Single replacements in a minibinder against a CHC2-type zinc finger protein

A tryptophan sits a few residues from the end of the target, a CHC2-type zinc finger domain-containing protein from Planctomycetota, in a loop that a second tryptophan brings to a close. The binder is a 75-residue helical design rich in arginine.

Target sequence: MPGLDFQLVREQVAMRDVLQLLQFEAVFRRGDQWRGPCPVHGSRSPRSRSFSVDVRLGRYHCFSCGSRGNTLELWAAVNDKSVFAAAVELCELLRVEIPWVTRW

Starting binder: GPKRLSDRQLRRTLARARRIERALKAGRPVRALDVVPIVEVMQNEPDRVSRSELRFGWRVFQGVPRQQRRRARAQ

Here is the predicted structure of the unmutated complex.
């Protein structure tokens, strides 16, 4: 079946790049830990801190809506798509070669 | 859980796969994003497509990386 090397995609797609594509504006930063309005559920206040993200490790968690995961899961959640679709889209937007895998 | 396509969405996806195969055979550019819905049907809902449609989707999937390699070599 056709597939992707999701680990390789995650290595080439930084959380900072995903956050920039989402136009995320942190309201609080302490080292690699940033907080701000959640792009998944769409916080109404620009001062919201419900969304917590570690930009080095590439992981997020929203304490309001419960959404959490890695870079691909964030893009998938925001855009209501599968992780597969998110990986392809992020590779295209960031001009990363798509690491196709076939296992027949 | 995984999102299941409606019958209308499935039919549209299969029709799109046929158009993409024609584009690949004609040498017209096809983006990786264009094949994502076809791959997702093959991965997530294989019981809703015939064996010939699965084979066809596989040919479409294989065509995109091959086209990308050809374009890279031509530059």
């Amino acid at each position: 079946m056709p597939g992707l090397d999701f680990q390789l995609v995650r290595e080439q797609v930084a959380m900072r790049d995903v956050l920039q594509l989402l136009q995320f504006e942190a309201v609080f930063r302490r080292g690699d830990q940033w907080r701000g309005p959640c792009p998944v559920h769409g916080s109404r206040s620009p001062r919201s801190r419900s969304f917590s993200v570690d930009v080095r490790l590439g992981r997020y968690h929203c304490f309001s809506c419960g959404s959490r995961g890695n870079t691909l899961e964030l893009w998938a959640a925001v855009n209501d798509k599968s992780v597969f679709a998110a990986a392809v889209e992020l590779c295209e937007l960031l001009r990363v070669e798509i690491p196709w895998v076939t296992r027949w | 859980g995984p999102k299941r396509l409606s019958d209308r969405q499935l039919r549209r996806t299969l029709a799109r796969a046929r158009r993409i195969e024609r584009a690949l055979k004609a040498g017209r550019p096809v983006r990786a994003l264009d094949v994502v819905p076809i791959v997702e049907v093959m991965q997530n809902e294989p019981d809703r497509v015939s064996r010939s449609e699965l084979r066809f989707g596989w040919r479409v999937f294989q065509g995109v990386p091959r086209q990308q390699r050809r374009r890279a070599r031509a530059q």

Nothing here was tested at the bench: all structures and all changes in binding are computed. Each mutant carries one replacement in the binder and is compared with the template, the best design up to that point. The first template is the starting binder, which the model cannot place on the target with confidence.

Mutant 1. E40K reverses a charge in binder helix 2, where Glu40 has no reliable contacts to report. The mutant is expected to be a weaker binder than the template and is dropped. Its placement is also uncertain, so no particular interaction accounts for the decline.

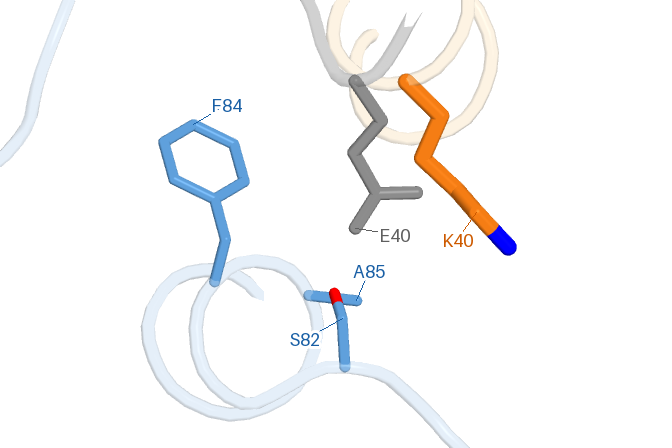
E40K near target Ser82, Phe84 and Ala85, with the old side chain in gray, the new one in orange and target residues in blue. Only one of the repeated predictions is pictured each time, with dashes for its possible hydrogen bonds; the text follows the consensus of the predictions, so the two can differ.

Mutant 2. L33Y exchanges a leucine of helix 2, with no defined partner so far, for a larger aromatic residue. Predicted binding is about unchanged, and the template stays. Tyr33 does lie against target Val88, and its backbone forms a hydrogen bond to target Glu92, but these contacts bring no clear advantage.

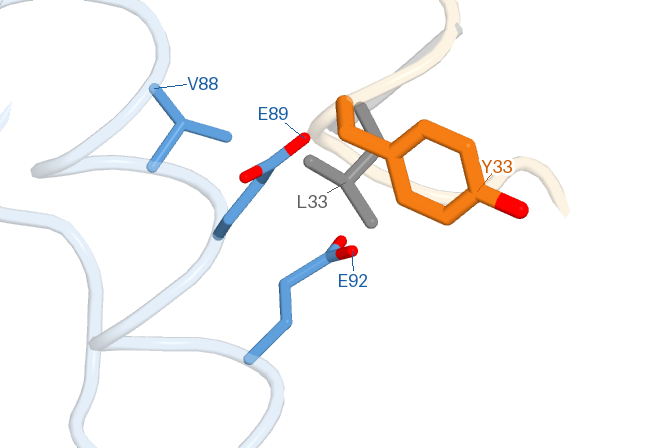
L33Y with target Val88, Glu89 and Glu92.

Mutant 3. A32L enlarges the neighboring Ala32, whose contacts are likewise undetermined. A weaker binder is expected, and the alanine is retained. The mutant has no dependable pose; a shortage of room for leucine is possible but cannot be shown from it.

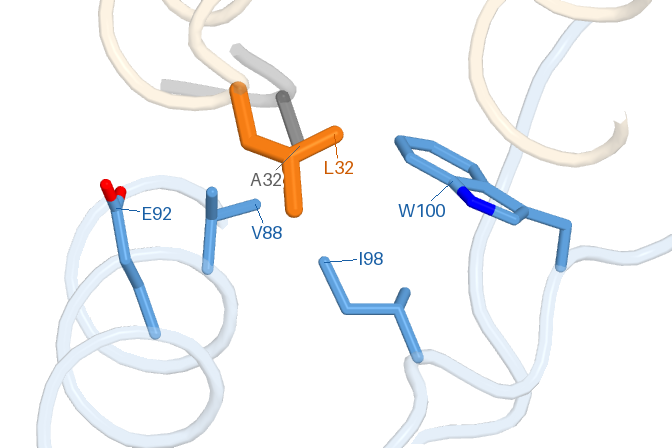
A32L with target Val88, Glu92, Ile98 and Trp100.

Mutant 4. Q43F puts an aromatic ring in place of the amide of Gln43, farther along helix 2 of the still unplaced template. This mutant is expected to bind more weakly and is set aside. Phenylalanine gives up the side-chain hydrogen bonding available to glutamine, although without a settled pose the cause remains open.

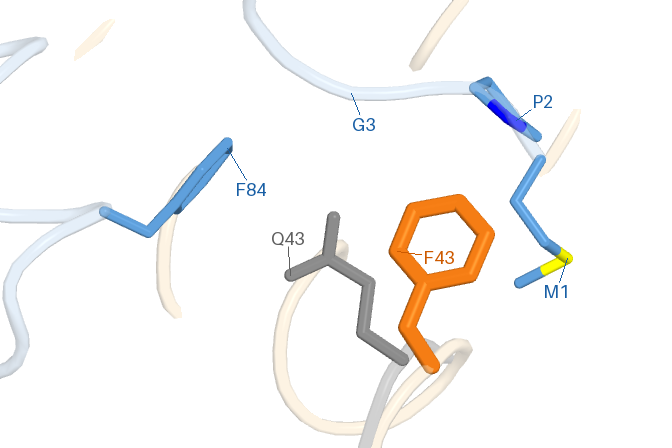
Q43F with target Met1, Pro2, Gly3 and Phe84.

Mutant 5. F61K substitutes a flexible, charged side chain for Phe61 in helix 3, which has no established target contact at this stage. The expectation is a weaker binder, so phenylalanine stays. The complex remains ill defined, and the loss of a hydrophobic surface is only a tentative explanation.

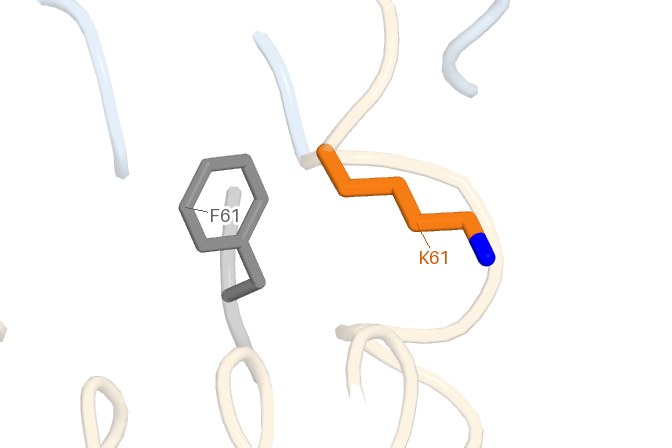
F61K, with the old binder laid onto the new pose and no target residue near enough to draw.

Mutant 6. P65V replaces a proline within helix 3, also without known partners, by a small branched residue. The mutant is expected to be a much stronger binder and becomes the template. The model now places the binder with confidence, with Val65 against Trp100 and Thr102 in the target's C-terminal loop. Proline lacks the amide hydrogen that a helix uses for backbone bonding, so its removal probably regularizes helix 3, while valine is compact enough to fit beside the loop.

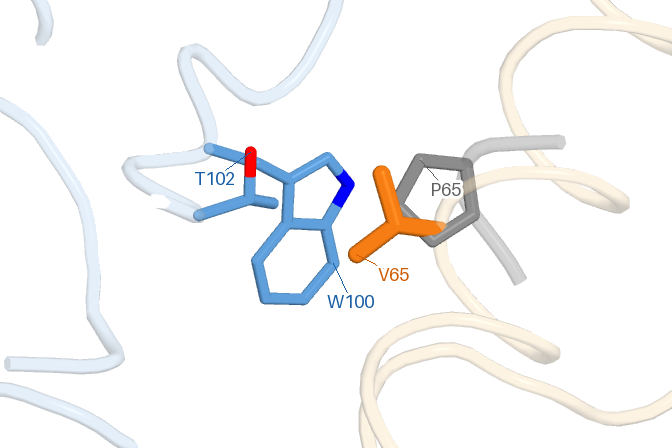
P65V with target Trp100 and Thr102.

Mutant 7. F61L keeps position 61 hydrophobic but removes its ring, which in the new template rests on target Pro2, Trp100 and Thr102. It is expected to be a weaker binder and is not kept. Leu61 reaches only Pro2, and binder Val65 loses Thr102. New contacts from binder Leu33 to target Glu92 and from binder Trp58 to target Met1 do not compensate. The ring seems to be needed to span the target's N-terminal segment and C-terminal loop.

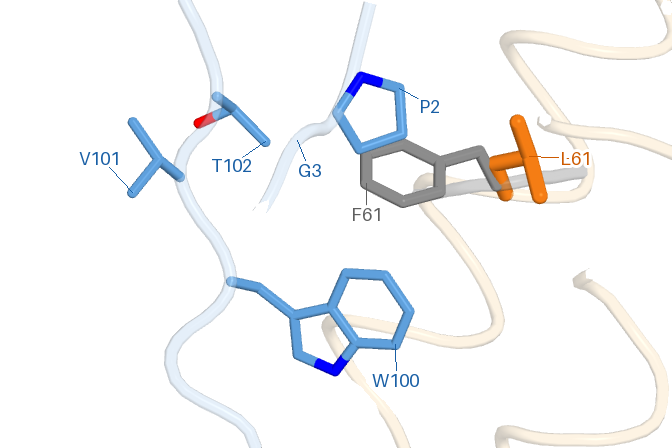
F61L with target Pro2, Trp100, Val101 and Thr102.

Mutant 8. A32G removes the methyl group of Ala32, which in the template touches target Trp100. The result is expected to be a stronger binder, and it takes over as the template. The backbones of Gly32 and Leu33 now both form hydrogen bonds to target Glu92, and binder Gln68 forms one to Trp100, while Leu33 leaves target Val88. Free amide groups at the start of a helix are good partners for a carboxylate, and glycine probably lets them approach Glu92. A need for close approach would also fit the result for leucine in mutant 3.

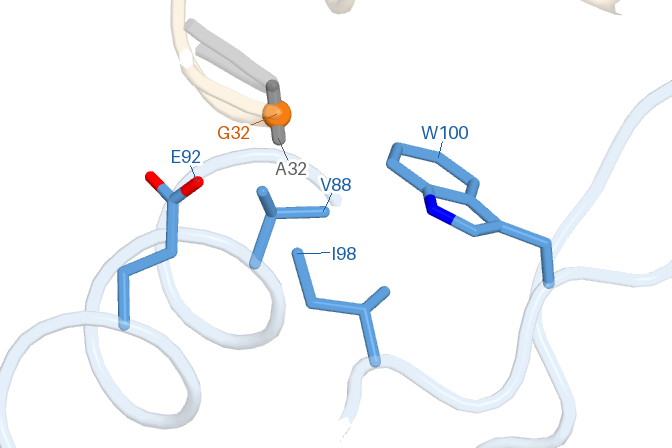
A32G with target Val88, Glu92, Ile98 and Trp100.

Mutant 9. K25R exchanges one basic residue for another in helix 1, where Lys25 makes no lasting contact with the target. No real change in binding is expected, and lysine remains. Arg25 also stays clear of the target, so an exchange that preserves the charge has little to act on.

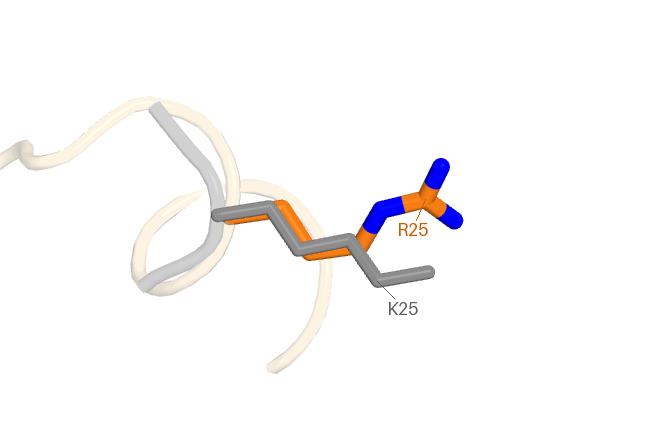
K25R, with no target residue within drawing range.

Mutant 10. W58F reduces the size of an aromatic residue in helix 3, where Trp58 lies against target Pro2, Thr102 and Trp104. Phenylalanine is expected to make a stronger binder and is carried forward with Val65 and Gly32. Phe58 keeps the same partners, and binder Gln43 gains a contact with target Met1. The smaller ring may let the binder settle more closely against the two ends of the target chain, though the contacts show little of this directly.

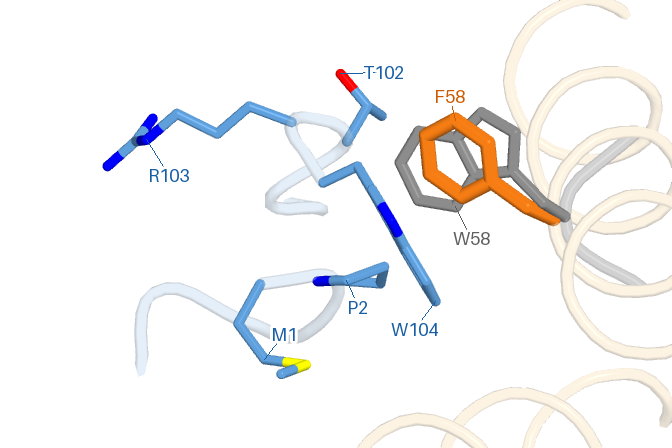
W58F with target Met1, Pro2, Thr102 and Trp104.

Mutant 11. P2G loosens the binder's own N-terminal loop, whose proline has no persistent target contact. The mutant is expected to be neither a stronger nor a weaker binder, and the template stands. Gly2 does not engage the target either. Binder Leu54 loses its contact with target Trp104 at no apparent cost, which suggests that this contact is a minor one.

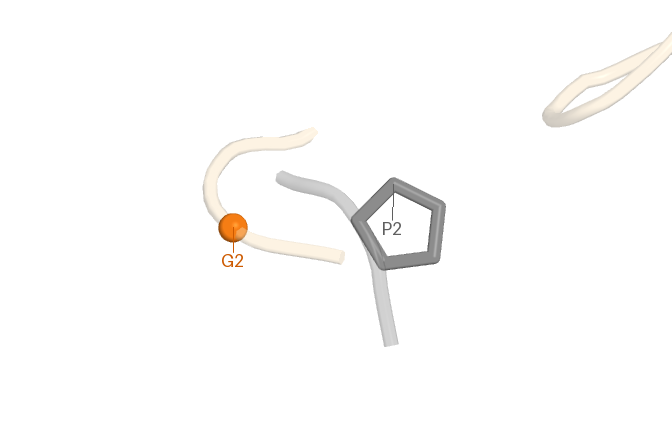
P2G in the binder, with no target residue close enough to be shown.

Mutant 12. L54I moves the branch point of Leu54, the helix 3 residue that meets target Trp104 in the template. An equally strong binder is expected, roughly speaking, and leucine is retained. Ile54 meets the same tryptophan, so this edge of the interface appears to accept either aliphatic shape.

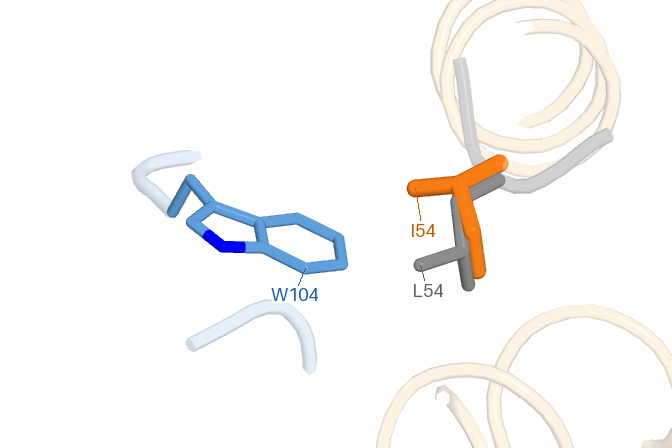
L54I with target Trp104.

Mutant 13. V65L lengthens by one carbon the side chain that sits on target Trp100 and Thr102. This mutant is expected to be a much weaker binder and is discarded. Leu65 keeps Trp100 but not Thr102. Elsewhere, binder Glu40 no longer packs against target Phe84, and binder Met42 and Leu54 both come away from target Trp104. Losses so widely spread suggest that leucine is too long for the space and shifts the whole binder.

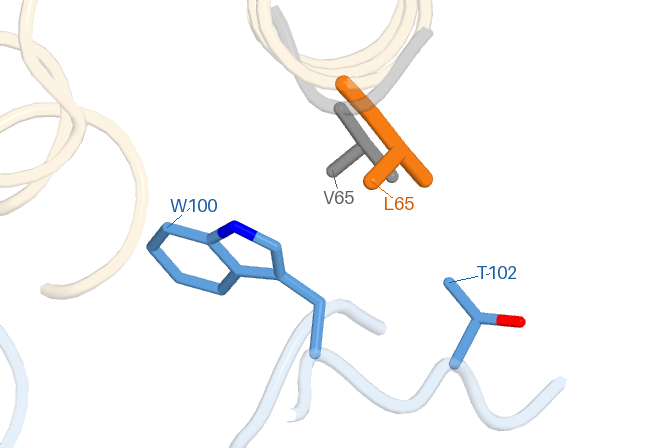
V65L with target Trp100 and Thr102.

Mutant 14. F58Y adds a hydroxyl to the ring that contacts target Pro2, Thr102 and Trp104. Expected binding stays at about the template's level, and Phe58 is kept. Tyr58 still lies on Pro2 and Trp104, but trades packing against Thr102 for a hydrogen bond to that residue's backbone. The bond may do no more than repay the cost of taking the hydroxyl out of water.

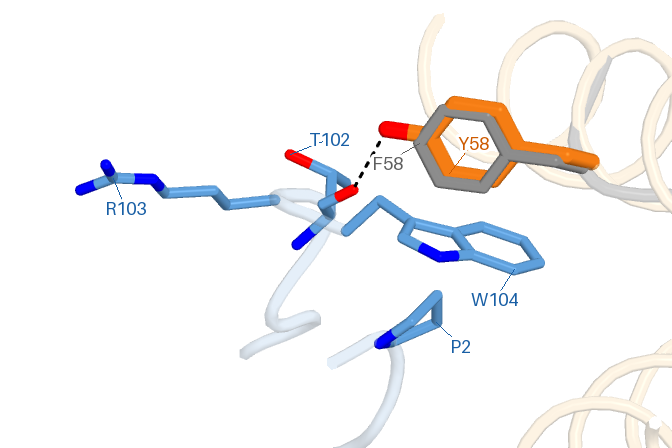
F58Y with target Pro2, Thr102, Arg103 and Trp104.

Mutant 15. Q43Y introduces a phenol ring at Gln43, which now rests on target Met1 and forms a hydrogen bond to the backbone of target Pro2. The model predicts a far weaker binder, and glutamine stays. Tyr43 touches Met1 and Pro2 but lacks the hydrogen bond, and binder Leu54 parts from target Trp104. Taken with mutant 4, this suggests that a slender amide suits the exposed backbone of the target's N terminus better than a rigid ring does.

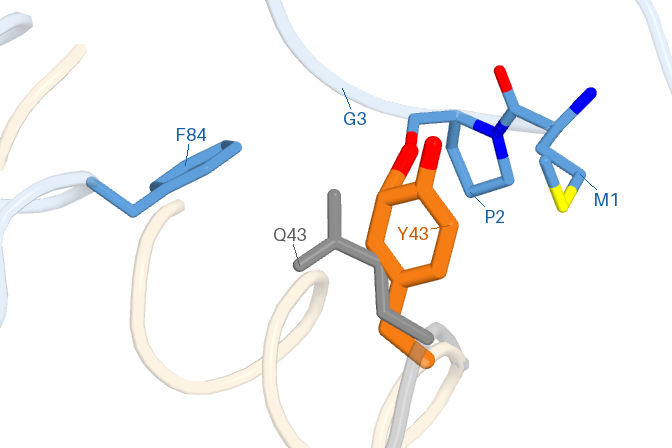
Q43Y with target Met1, Pro2, Gly3 and Phe84.

Mutant 16. R31E reverses the charge of a loop residue just before helix 2, where Arg31 only grazes target Glu92. The mutant is expected to bind about as well as the template and is not adopted. Glu31 brings a negative charge close to that of Glu92, yet no clear penalty follows. Exposure to water may soften the repulsion, and the arginine probably contributes little.

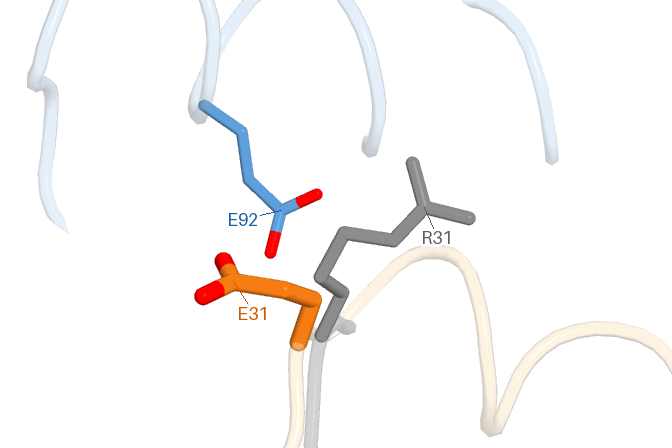
R31E with target Glu92.

Mutant 17. F61Y adds a hydroxyl to Phe61, which by now contacts target Pro2, Trp100, Val101 and Thr102. Tyrosine is expected to give a weaker binder and is not retained. Tyr61 packs against Pro2, Trp100 and Trp104 and forms a hydrogen bond to the backbone of Val101. Binder Gln62 and Val65 gain target Trp104, and binder Arg69 gains Thr102. However, binder Leu33, Met42 and Gln43 lose target Ala85, Trp104 and Met1, respectively. Accommodating the hydroxyl appears to favor the contacts of helix 3 at the expense of helix 2.

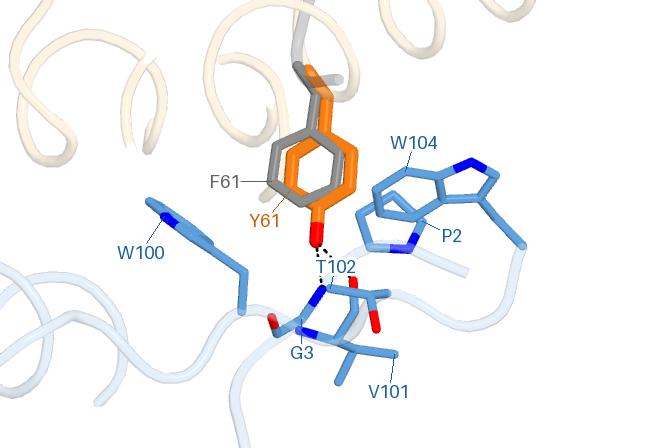
F61Y with target Pro2, Trp100, Val101, Thr102 and Trp104.

Mutant 18. V65A trims the valine lying against target Trp100 and Thr102 to a methyl group. Little difference in binding is expected, and valine remains in the template. Ala65 touches only Trp100, and binder Leu33 loses target Ala85. Since alanine serves about as well as valine, the large predicted gain in mutant 6 probably owes more to removing proline than to packing on Thr102. The position seems to tolerate spare room far better than extra length.

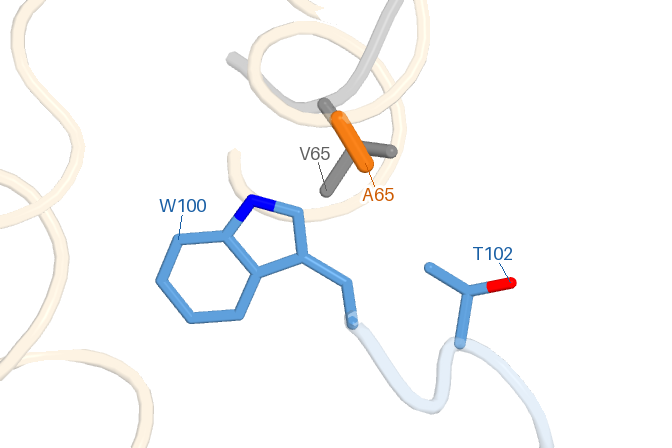
V65A with target Trp100 and Thr102.

Mutant 19. A72S adds a hydroxyl near the end of helix 3, where Ala72 makes only glancing contact with target Glu97. The mutant is expected to be a comparable binder and does not displace the template. Ser72 is just as marginal a contact, consistent with a position at the rim of the interface.

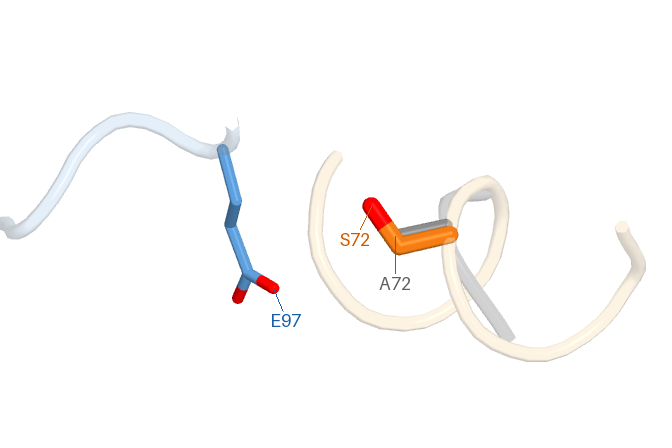
A72S with target Glu97.

The best design overall is mutant 10, which combines P65V, A32G and W58F. It has a confidently modelled interface and is expected to be a much stronger binder than the starting design.

Final binder: GPKRLSDRQLRRTLARARRIERALKAGRPVRGLDVVPIVEVMQNEPDRVSRSELRFGFRVFQGVVRQQRRRARAQ

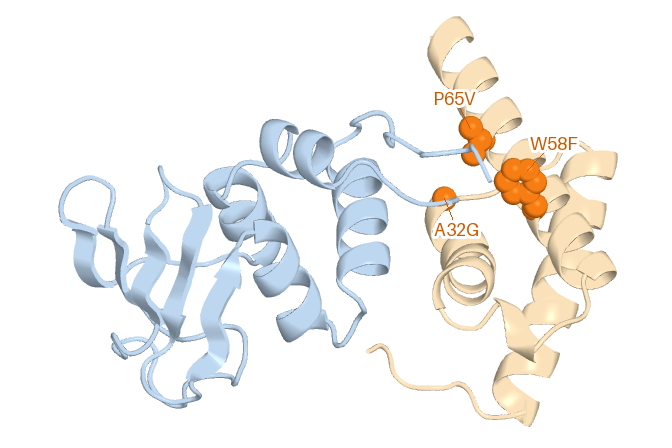
The final complex, with the target in pale blue, the binder in pale orange and the side chains that differ from the start as orange spheres.

The predictions favor a binder that lays two helices across a largely hydrophobic surface formed by the target's N terminus, its helix from Phe84 to Glu92, and its C-terminal loop from Trp100 to Trp104. On binder helix 3, they favor phenylalanine at position 61, bridging target Pro2 and the Trp100 loop; lysine, leucine and tyrosine are all expected to weaken binding there. Position 58, against target Pro2, Thr102 and Trp104, prefers phenylalanine or tyrosine to tryptophan. Position 65 calls for a small residue beside target Trp100, either valine or alanine, and neither proline nor leucine. Leucine and isoleucine serve equally at position 54.

On binder helix 2, the predictions favor glycine at position 32, which lets the backbone there and at Leu33 bond to target Glu92, and glutamine at position 43 for the backbone of target Pro2. Glu40 forms a hydrogen bond to target Ser82 and lies against Phe84; lysine there is disfavored, though it was tried only before the binder had a defined pose. Other binder residues complete the modelled interface but were not varied: Val35 and Gln68 on target Trp100, Val36 on Phe84, Ala85 and Val88, Val39 on Pro2 and Phe84, and Met42 on Pro2 and Trp104. The replacements tried at binder positions 2, 25, 31 and 72 make little predicted difference. Overall, the predictions favor close fit over bulk, and argue against a proline within helix 3, larger side chains at positions 32, 43 and 65, and a new hydrogen bond that comes at the cost of packing elsewhere.